A site made of an exposed strand edge and nonpolar side chains poses two chemical problems at once: its backbone needs hydrogen-bond partners, and its greasy surface needs shelter from water. Here the site belongs to a P-II family nitrogen regulatory protein from Oscillospiraceae, and the design is a 73-residue minibinder. All structures and outcomes are computed rather than measured, so real binding may differ.

Target sequence: MNLNELTVNDSYKLIITIVKKGTASKVVGATKKAGAKGGTILLGRGTAAKNVYLEILGINYDVEKEVILTFVKHEMAEEILQVIVAEAQLNKPGKGISFIVNISKLAGIFHLLKTH

Starting binder: SNEWIIDELRMQLKVLLILIAPVPGLSKKEIKRRRKEIMETDDVKELKAMIARYKQELKNNGQEVTIYSPALQ

Computed backbone of the complex, before any changes:
């Protein structure tokens, strides 16, 4: 077993955040201020790419949603999630959702980023 | 009303499907079939059961997902 590969895969998390249009820039700004390396907005910029993952989310036909990918070290993930929750008001119904996932299984998400 | 709950549960399923698709490597046809199933399911109980199955698929492939959502409270 390659311990370095396991350590790299376990060291990072991806936070996927889906919010209403107009919210993502503030959320990205807040996460950067809190120490995240950055977030990527996948919608709201006319990205109508013909990608099956964008079709799953309905992005090609739903201009009222923005998706943020926030890449963070494992130890920062909970703190950054709480920043996102506060800034996007995710404790309120209908404001959006957020997911923390292990980075080792992100090939599909990286395909979304690379097809633009 | 239940519409925002259903919309949120479907969004959770769509995100989980994006995570499943590269592992085990679903075809585009299978991905579209699953998306259609998600969008045609209007029952909260069934949508939650689908979420549990999708999370188990991810776990079987070495990935656990933490979801923060008021629809699951």
């Amino acid at each position: 077993m390659n311990l370095n590969e396991l350590t790299v895969n376990d060291s990072y998390k991806l936070i996927i955040t889906i919010v209403k249009k107009g919210t993502a820039s503030k959320v990205v700004g807040a996460t950067k201020k809190a120490g995240a390396k950055g977030g990527t907005i996948l919608l709201g910029r006319g990205t109508a790419a013909k990608n099956v993952y964008l079709e799953i989310l309905g992005i090609n036909y739903d201009v009222e949603k923005e998706v943020i990918l926030t890449f963070v070290k494992h130890e920062m993930a909970e703190e950054i999630l709480q920043v996102i929750v506060a800034e996007a008001q995710l404790n309120k119904p209908g404001k959006g959702i957020s997911f923390i996932v292990n980075i080792s299984k992100l090939a599909g998400i990286f395909h979304l980023l690379k097809t633009h | 009303s239940n519409e925002w709950i259903i919309d949120e549960l479907r969004m959770q399923l769509k995100v989980l499907l994006i995570l499943i698709a590269p592992v085990p490597g679903l075809s585009k046809k299978e991905i579209k079939r699953r998306r259609k199933e998600i969008m045609e399911t209007d029952d909260v109980k069934e949508l939650k059961a689908m979420i549990a199955r999708y999370k188990q698929e991810l776990k079987n492939n070495g990935q656990e997902v933490t979801i923060y959502s008021p629809a699951l409270q």

The binder's first helix lies across target I97 and F99 and reaches target I56 and L57. A short binder strand pairs with the target's backbone, T66 with target I100 and Y68 with target S98. Each round mutates the parent, the best binder so far, and only improvements are carried forward.

Round 1 changes I to V at position 67, and predicted affinity is about unchanged. Both side chains rest against target F99 from the binder's strand, so isoleucine's extra carbon seems dispensable. The parent keeps I67.

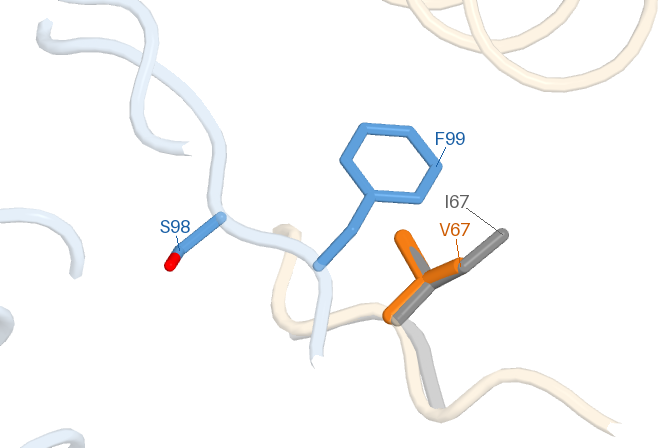
I to V at position 67, with the old side chain gray, the new one orange, and target S98 and F99 blue. Dashes in these pictures mark polar contacts in a single prediction; the text counts only contacts that most of the models share.

Round 2 combines I to Y at position 18 with N to K at position 61, which helps predicted binding. On the first helix, Y18 keeps target Y53 and L57, trades target I56 and I109 for I16, L54, H111 and L112, and makes a backbone hydrogen bond to target H111. On the third helix, K61 loses the hydrogen bond to target K105. The broad ring may cover this patch better, but this round cannot apportion credit. Both mutations are kept.

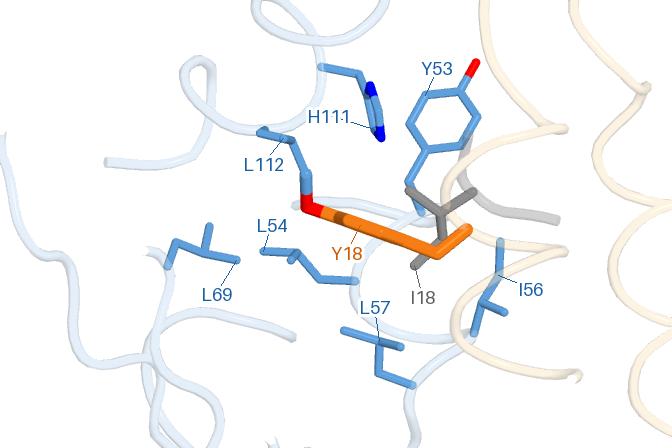
I to Y at position 18, among target Y53, L54, I56, L57, H111 and L112.

Round 3 evaluates Q to I at position 12, and this binder is predicted to bind far more strongly than the parent. Glutamine at this helix position meets target F99, whereas isoleucine engages both target I97 and F99. Replacing an amide with hydrocarbon probably avoids burying a polar group against a greasy surface. Elsewhere, Q63 gains a hydrogen bond to the backbone of target N102. I12 joins the parent.

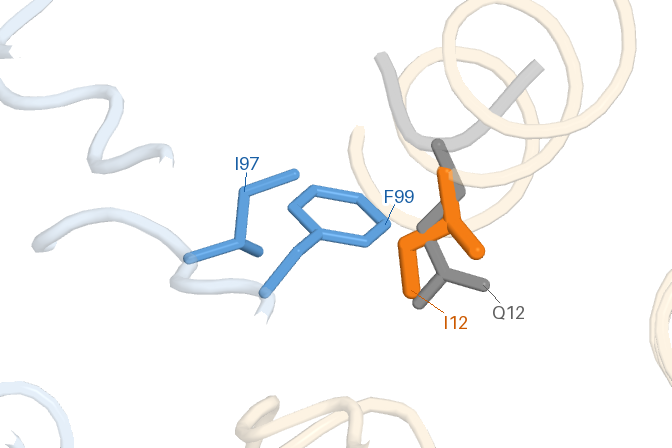
Q to I at position 12, beside target I97 and F99.

With L to F at position 16 and I to F at position 67, the round 4 binder is expected to hold the target far more loosely. Both original residues touch target F99, and the variant has no reliable placement. Two added rings may crowd that spot, though neither can be blamed alone.

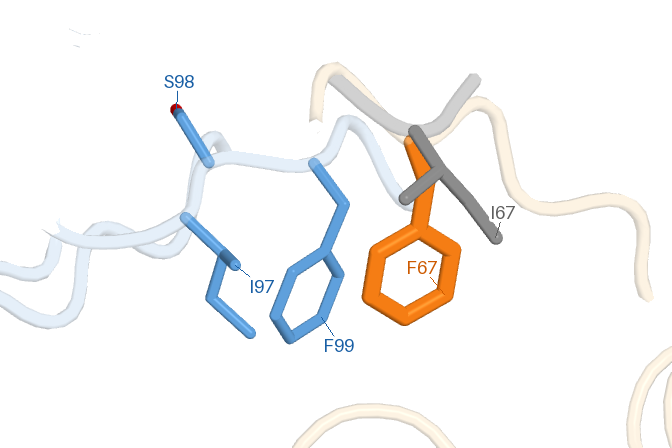
I to F at position 67, beside target I97, S98 and F99.

In round 5, L to I at position 16 reduces predicted affinity. Leucine reaches from the helix to target F99, which isoleucine only grazes. The two are isomers, so shape appears to matter beyond greasiness.

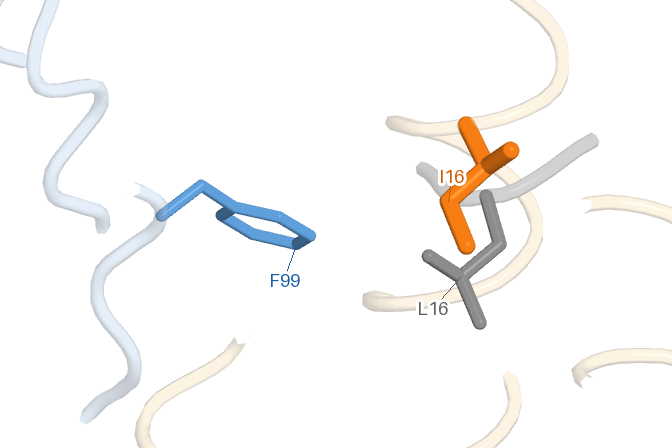
L to I at position 16, with target F99.

Round 6 changes S to V at position 69, just past the strand, and the modelled grip is much looser. Valine presses on target I97, which serine only brushes, but Q63 loses its hydrogen bond to target N102 and V65 leaves target F99. The added bulk may shift the whole segment, so that one new contact costs others.

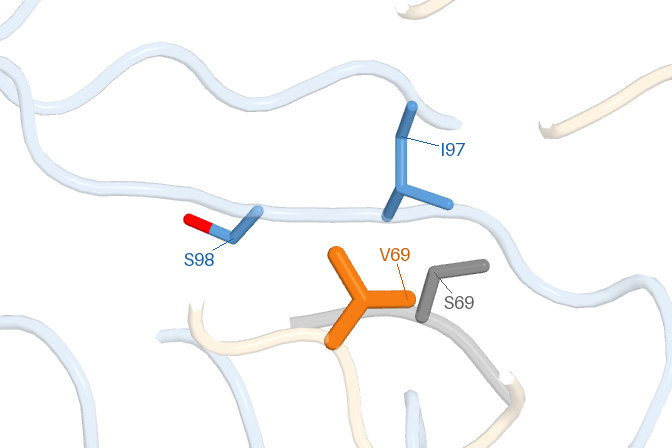
S to V at position 69, next to target I97 and S98.

After Y to H at position 18 in round 7, predicted affinity is essentially unchanged. Histidine keeps the contacts with target I56, L57 and L112 but lacks tyrosine's hydrogen bond to the backbone of target I56. Ring packing therefore seems to matter more than that bond. Y18 stays.

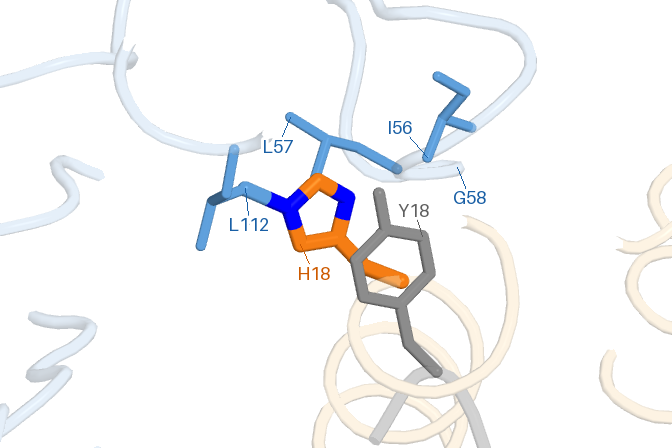
Y to H at position 18, with target I56, L57, G58 and L112.

Round 8 tests L to E at position 19, which badly hurts predicted binding. L19, on the first helix, only skims target V101, yet the variant has no dependable bound arrangement. That light contact explains little; the cost may lie in bringing a charge near nonpolar surface.

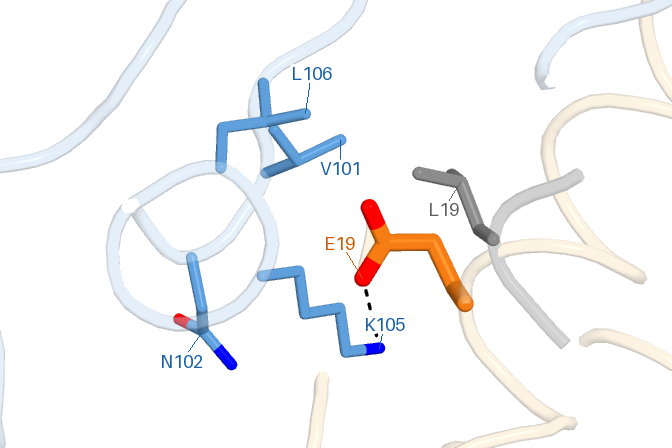
L to E at position 19, near target V101, N102, K105 and L106.

Round 9 evaluates G to D at position 62, giving a binder expected to bind about as strongly as the parent. This loop residue swaps a glancing contact with target K105 for one with target S104. The charge can probably stay in water here.

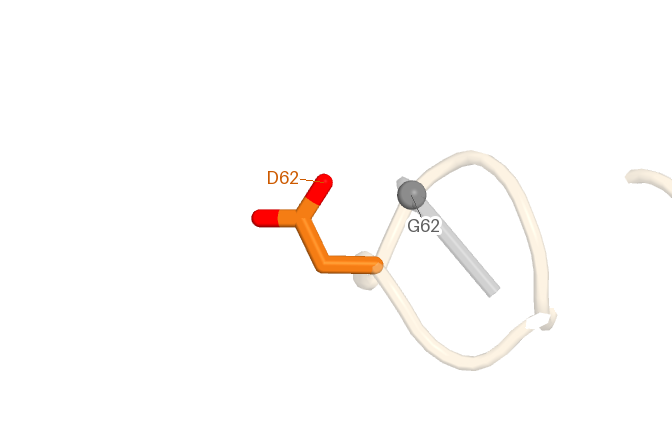
G to D at position 62, with no target residue close enough to be drawn.

With K to A at position 14, the round 10 binder is predicted to bind much like the parent. Lysine grazes target L57 and G58, and alanine grazes target I56, L57 and N60, suggesting that this helix side chain contributes little. The parent is retained.

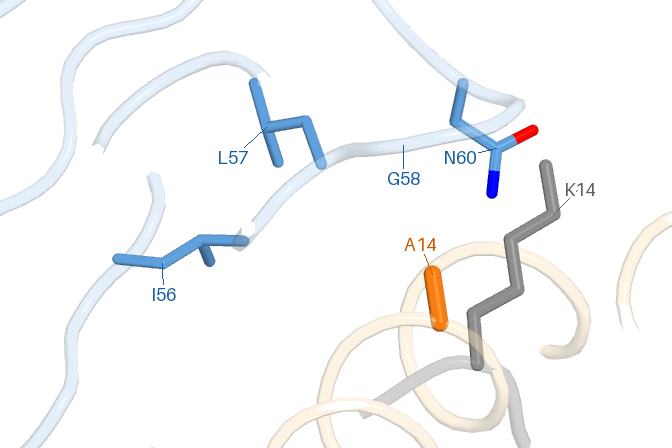
K to A at position 14, near target I56, L57, G58 and N60.

In round 11, Y to L at position 18 together with E to D at position 64 sharply reduces predicted affinity. In the parent, Y18 lies against target I56, L57 and L112, while loop residue E64 hardly reaches target I100 and V101. The variant cannot be placed with confidence. The lost ring is a plausible cause, but it is not tested alone here.

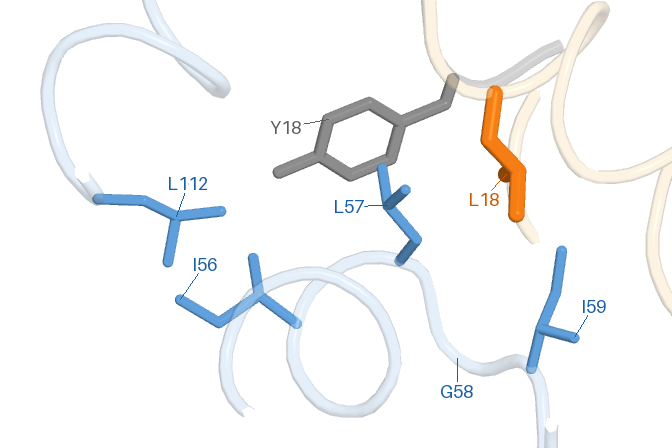
Y to L at position 18, with target I56, L57, G58, I59 and L112.

Round 12 changes Y to I at position 18, and the computed grip is far looser. Tyrosine's packing and hydrogen bond give way to an uncertain complex. This single mutation restores the starting residue, and it suggests that in this parent a branched aliphatic group cannot replace a flat ring.

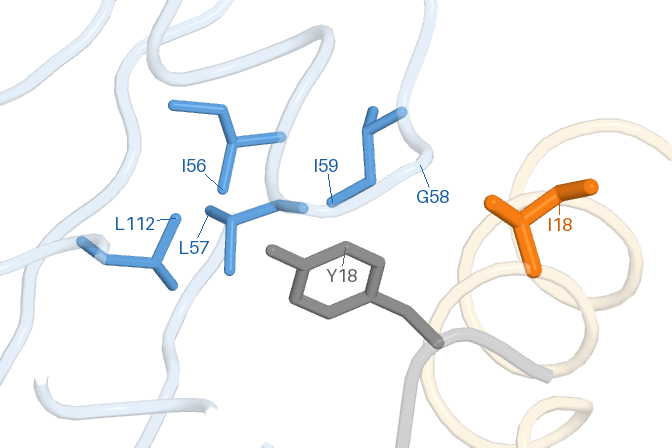
Y to I at position 18, laid onto the parent's pose beside target I56, L57 and L112.

After Y to E at position 68 in round 13, predicted affinity is greatly reduced. The strand keeps its backbone bond to target S98, but the side chain moves from target V85 and L90 to target L81 and V85. A carboxylate is probably poor cover for these hydrocarbons.

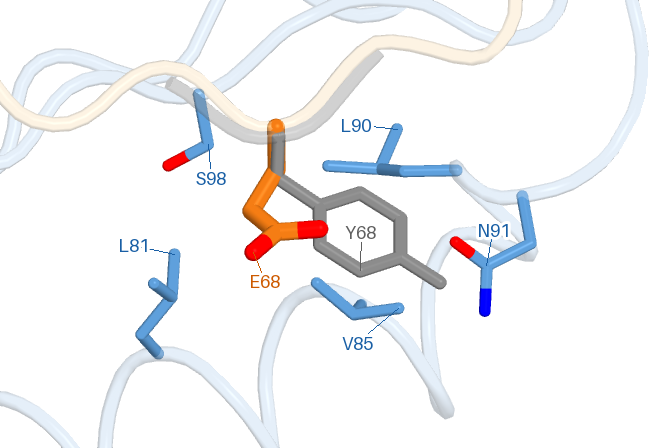
Y to E at position 68, among target L81, V85, L90 and S98.

Round 14 tests P to A at position 70, which helps predicted binding. Proline sits against target L90 and N91, while alanine only brushes the target loop from L90 to P93. Meanwhile, E8 gains a hydrogen bond to the backbone of target G94. Releasing proline's backbone constraint may let the binder settle better. A70 is carried forward.

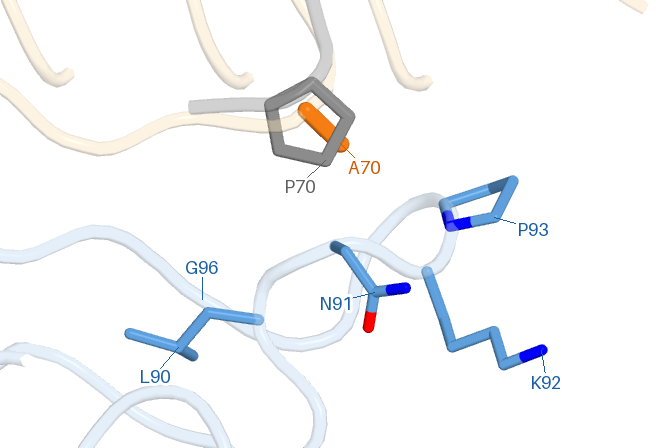
P to A at position 70, along target L90, N91, K92 and P93.

Round 15 evaluates L to R at position 16, and this binder is predicted to bind far more weakly than the parent. Arginine gives up leucine's contact with target F99 and finds no lasting partner, while Y18 leaves target L112. A long, charged side chain seems ill suited to this nonpolar spot.

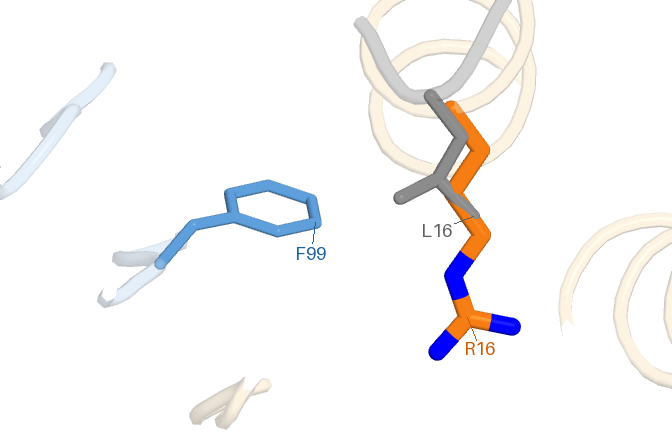
L to R at position 16, with target F99.

With M to G at position 11 and Q to L at position 63, the round 16 binder is expected to bind more loosely. Methionine covers target I18 and I97, whereas glycine scarcely reaches the latter and may also weaken the helix. In the loop, L63 meets target V101 and I109 but loses glutamine's hydrogen bond to target N102, although E64 gains a backbone bond there. Either mutation could be responsible.

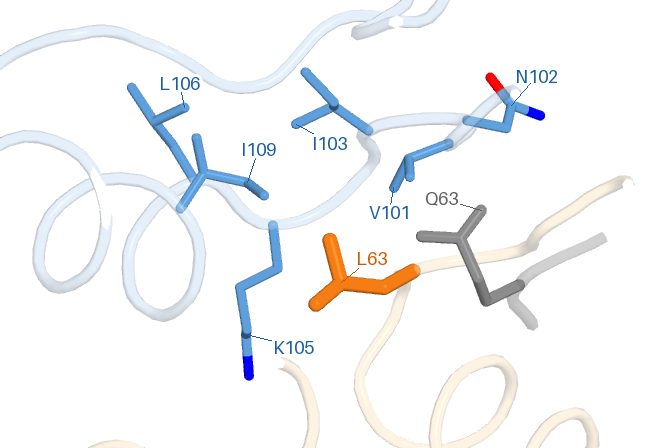
Q to L at position 63, near target V101, N102 and I109.

In round 17, Y to L at position 18 plus S to H at position 69 greatly lowers predicted affinity. Leucine keeps target L57 but exchanges target L112 for Y53. Histidine touches target I97 as serine does, while E8 loses that contact. The result fits earlier losses at both positions without separating them.

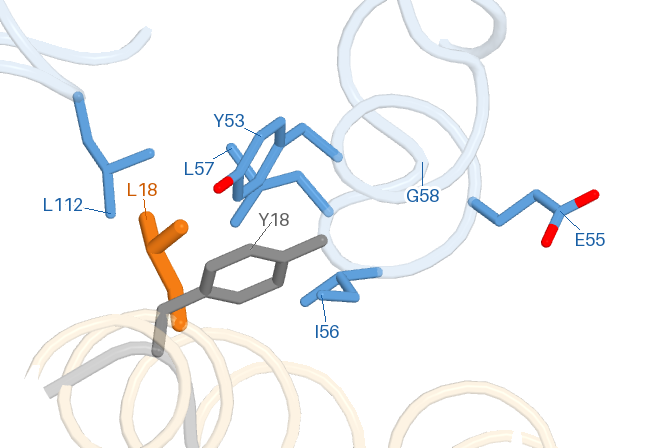
Y to L at position 18, with target Y53, I56, L57 and L112.

Round 18 pairs P to I at position 22 with Y to G at position 68, and the modelled grip is much looser. In the parent, loop residue P22 rests on target G108, and Y68 covers target V85 and L90. The variant has no trustworthy placement. Lost packing and a floppier backbone at either position could contribute.

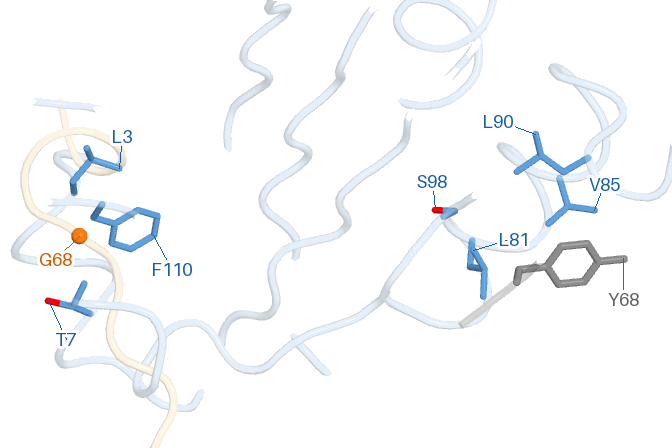
Y to G at position 68, laid onto the parent's pose near target L81, V85, L90 and S98.

The best design comes from round 14 and carries I12, Y18, K61 and A70. It is predicted to bind far better than the start, with a confidently modelled interface.

Final binder: SNEWIIDELRMILKVLLYLIAPVPGLSKKEIKRRRKEIMETDDVKELKAMIARYKQELKNKGQEVTIYSAALQ

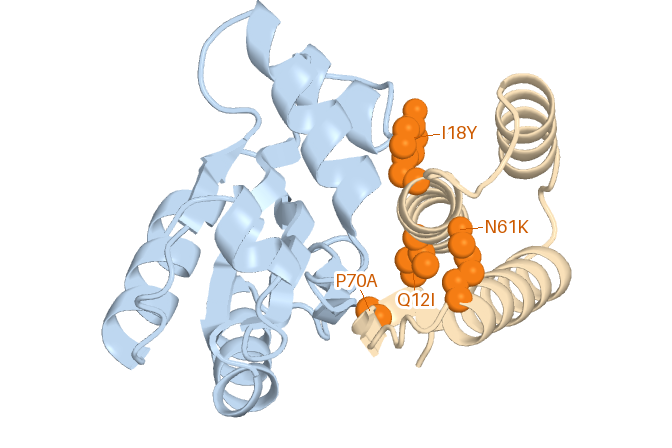
The final complex, with the target pale blue, the binder pale orange, and side chains that differ from the start as orange spheres.

The predictions favor a nonpolar helix face over target I97 and F99, built from M11, I12, V15 and L16, with isoleucine preferred to glutamine at 12 and leucine to isoleucine at 16. They favor a ring at binder position 18, tyrosine or histidine, against target L57 and L112. The binder's strand should pair with target S98 and I100, offer isoleucine or valine at 67, and cover target V85 and L90 with Y68, followed by small residues such as S69 and A70. Binder positions 14 and 62 appear more forgiving. The changes to avoid are charges like those tried at 16, 19 and 68, an aliphatic side chain at 18, and extra bulk at 69.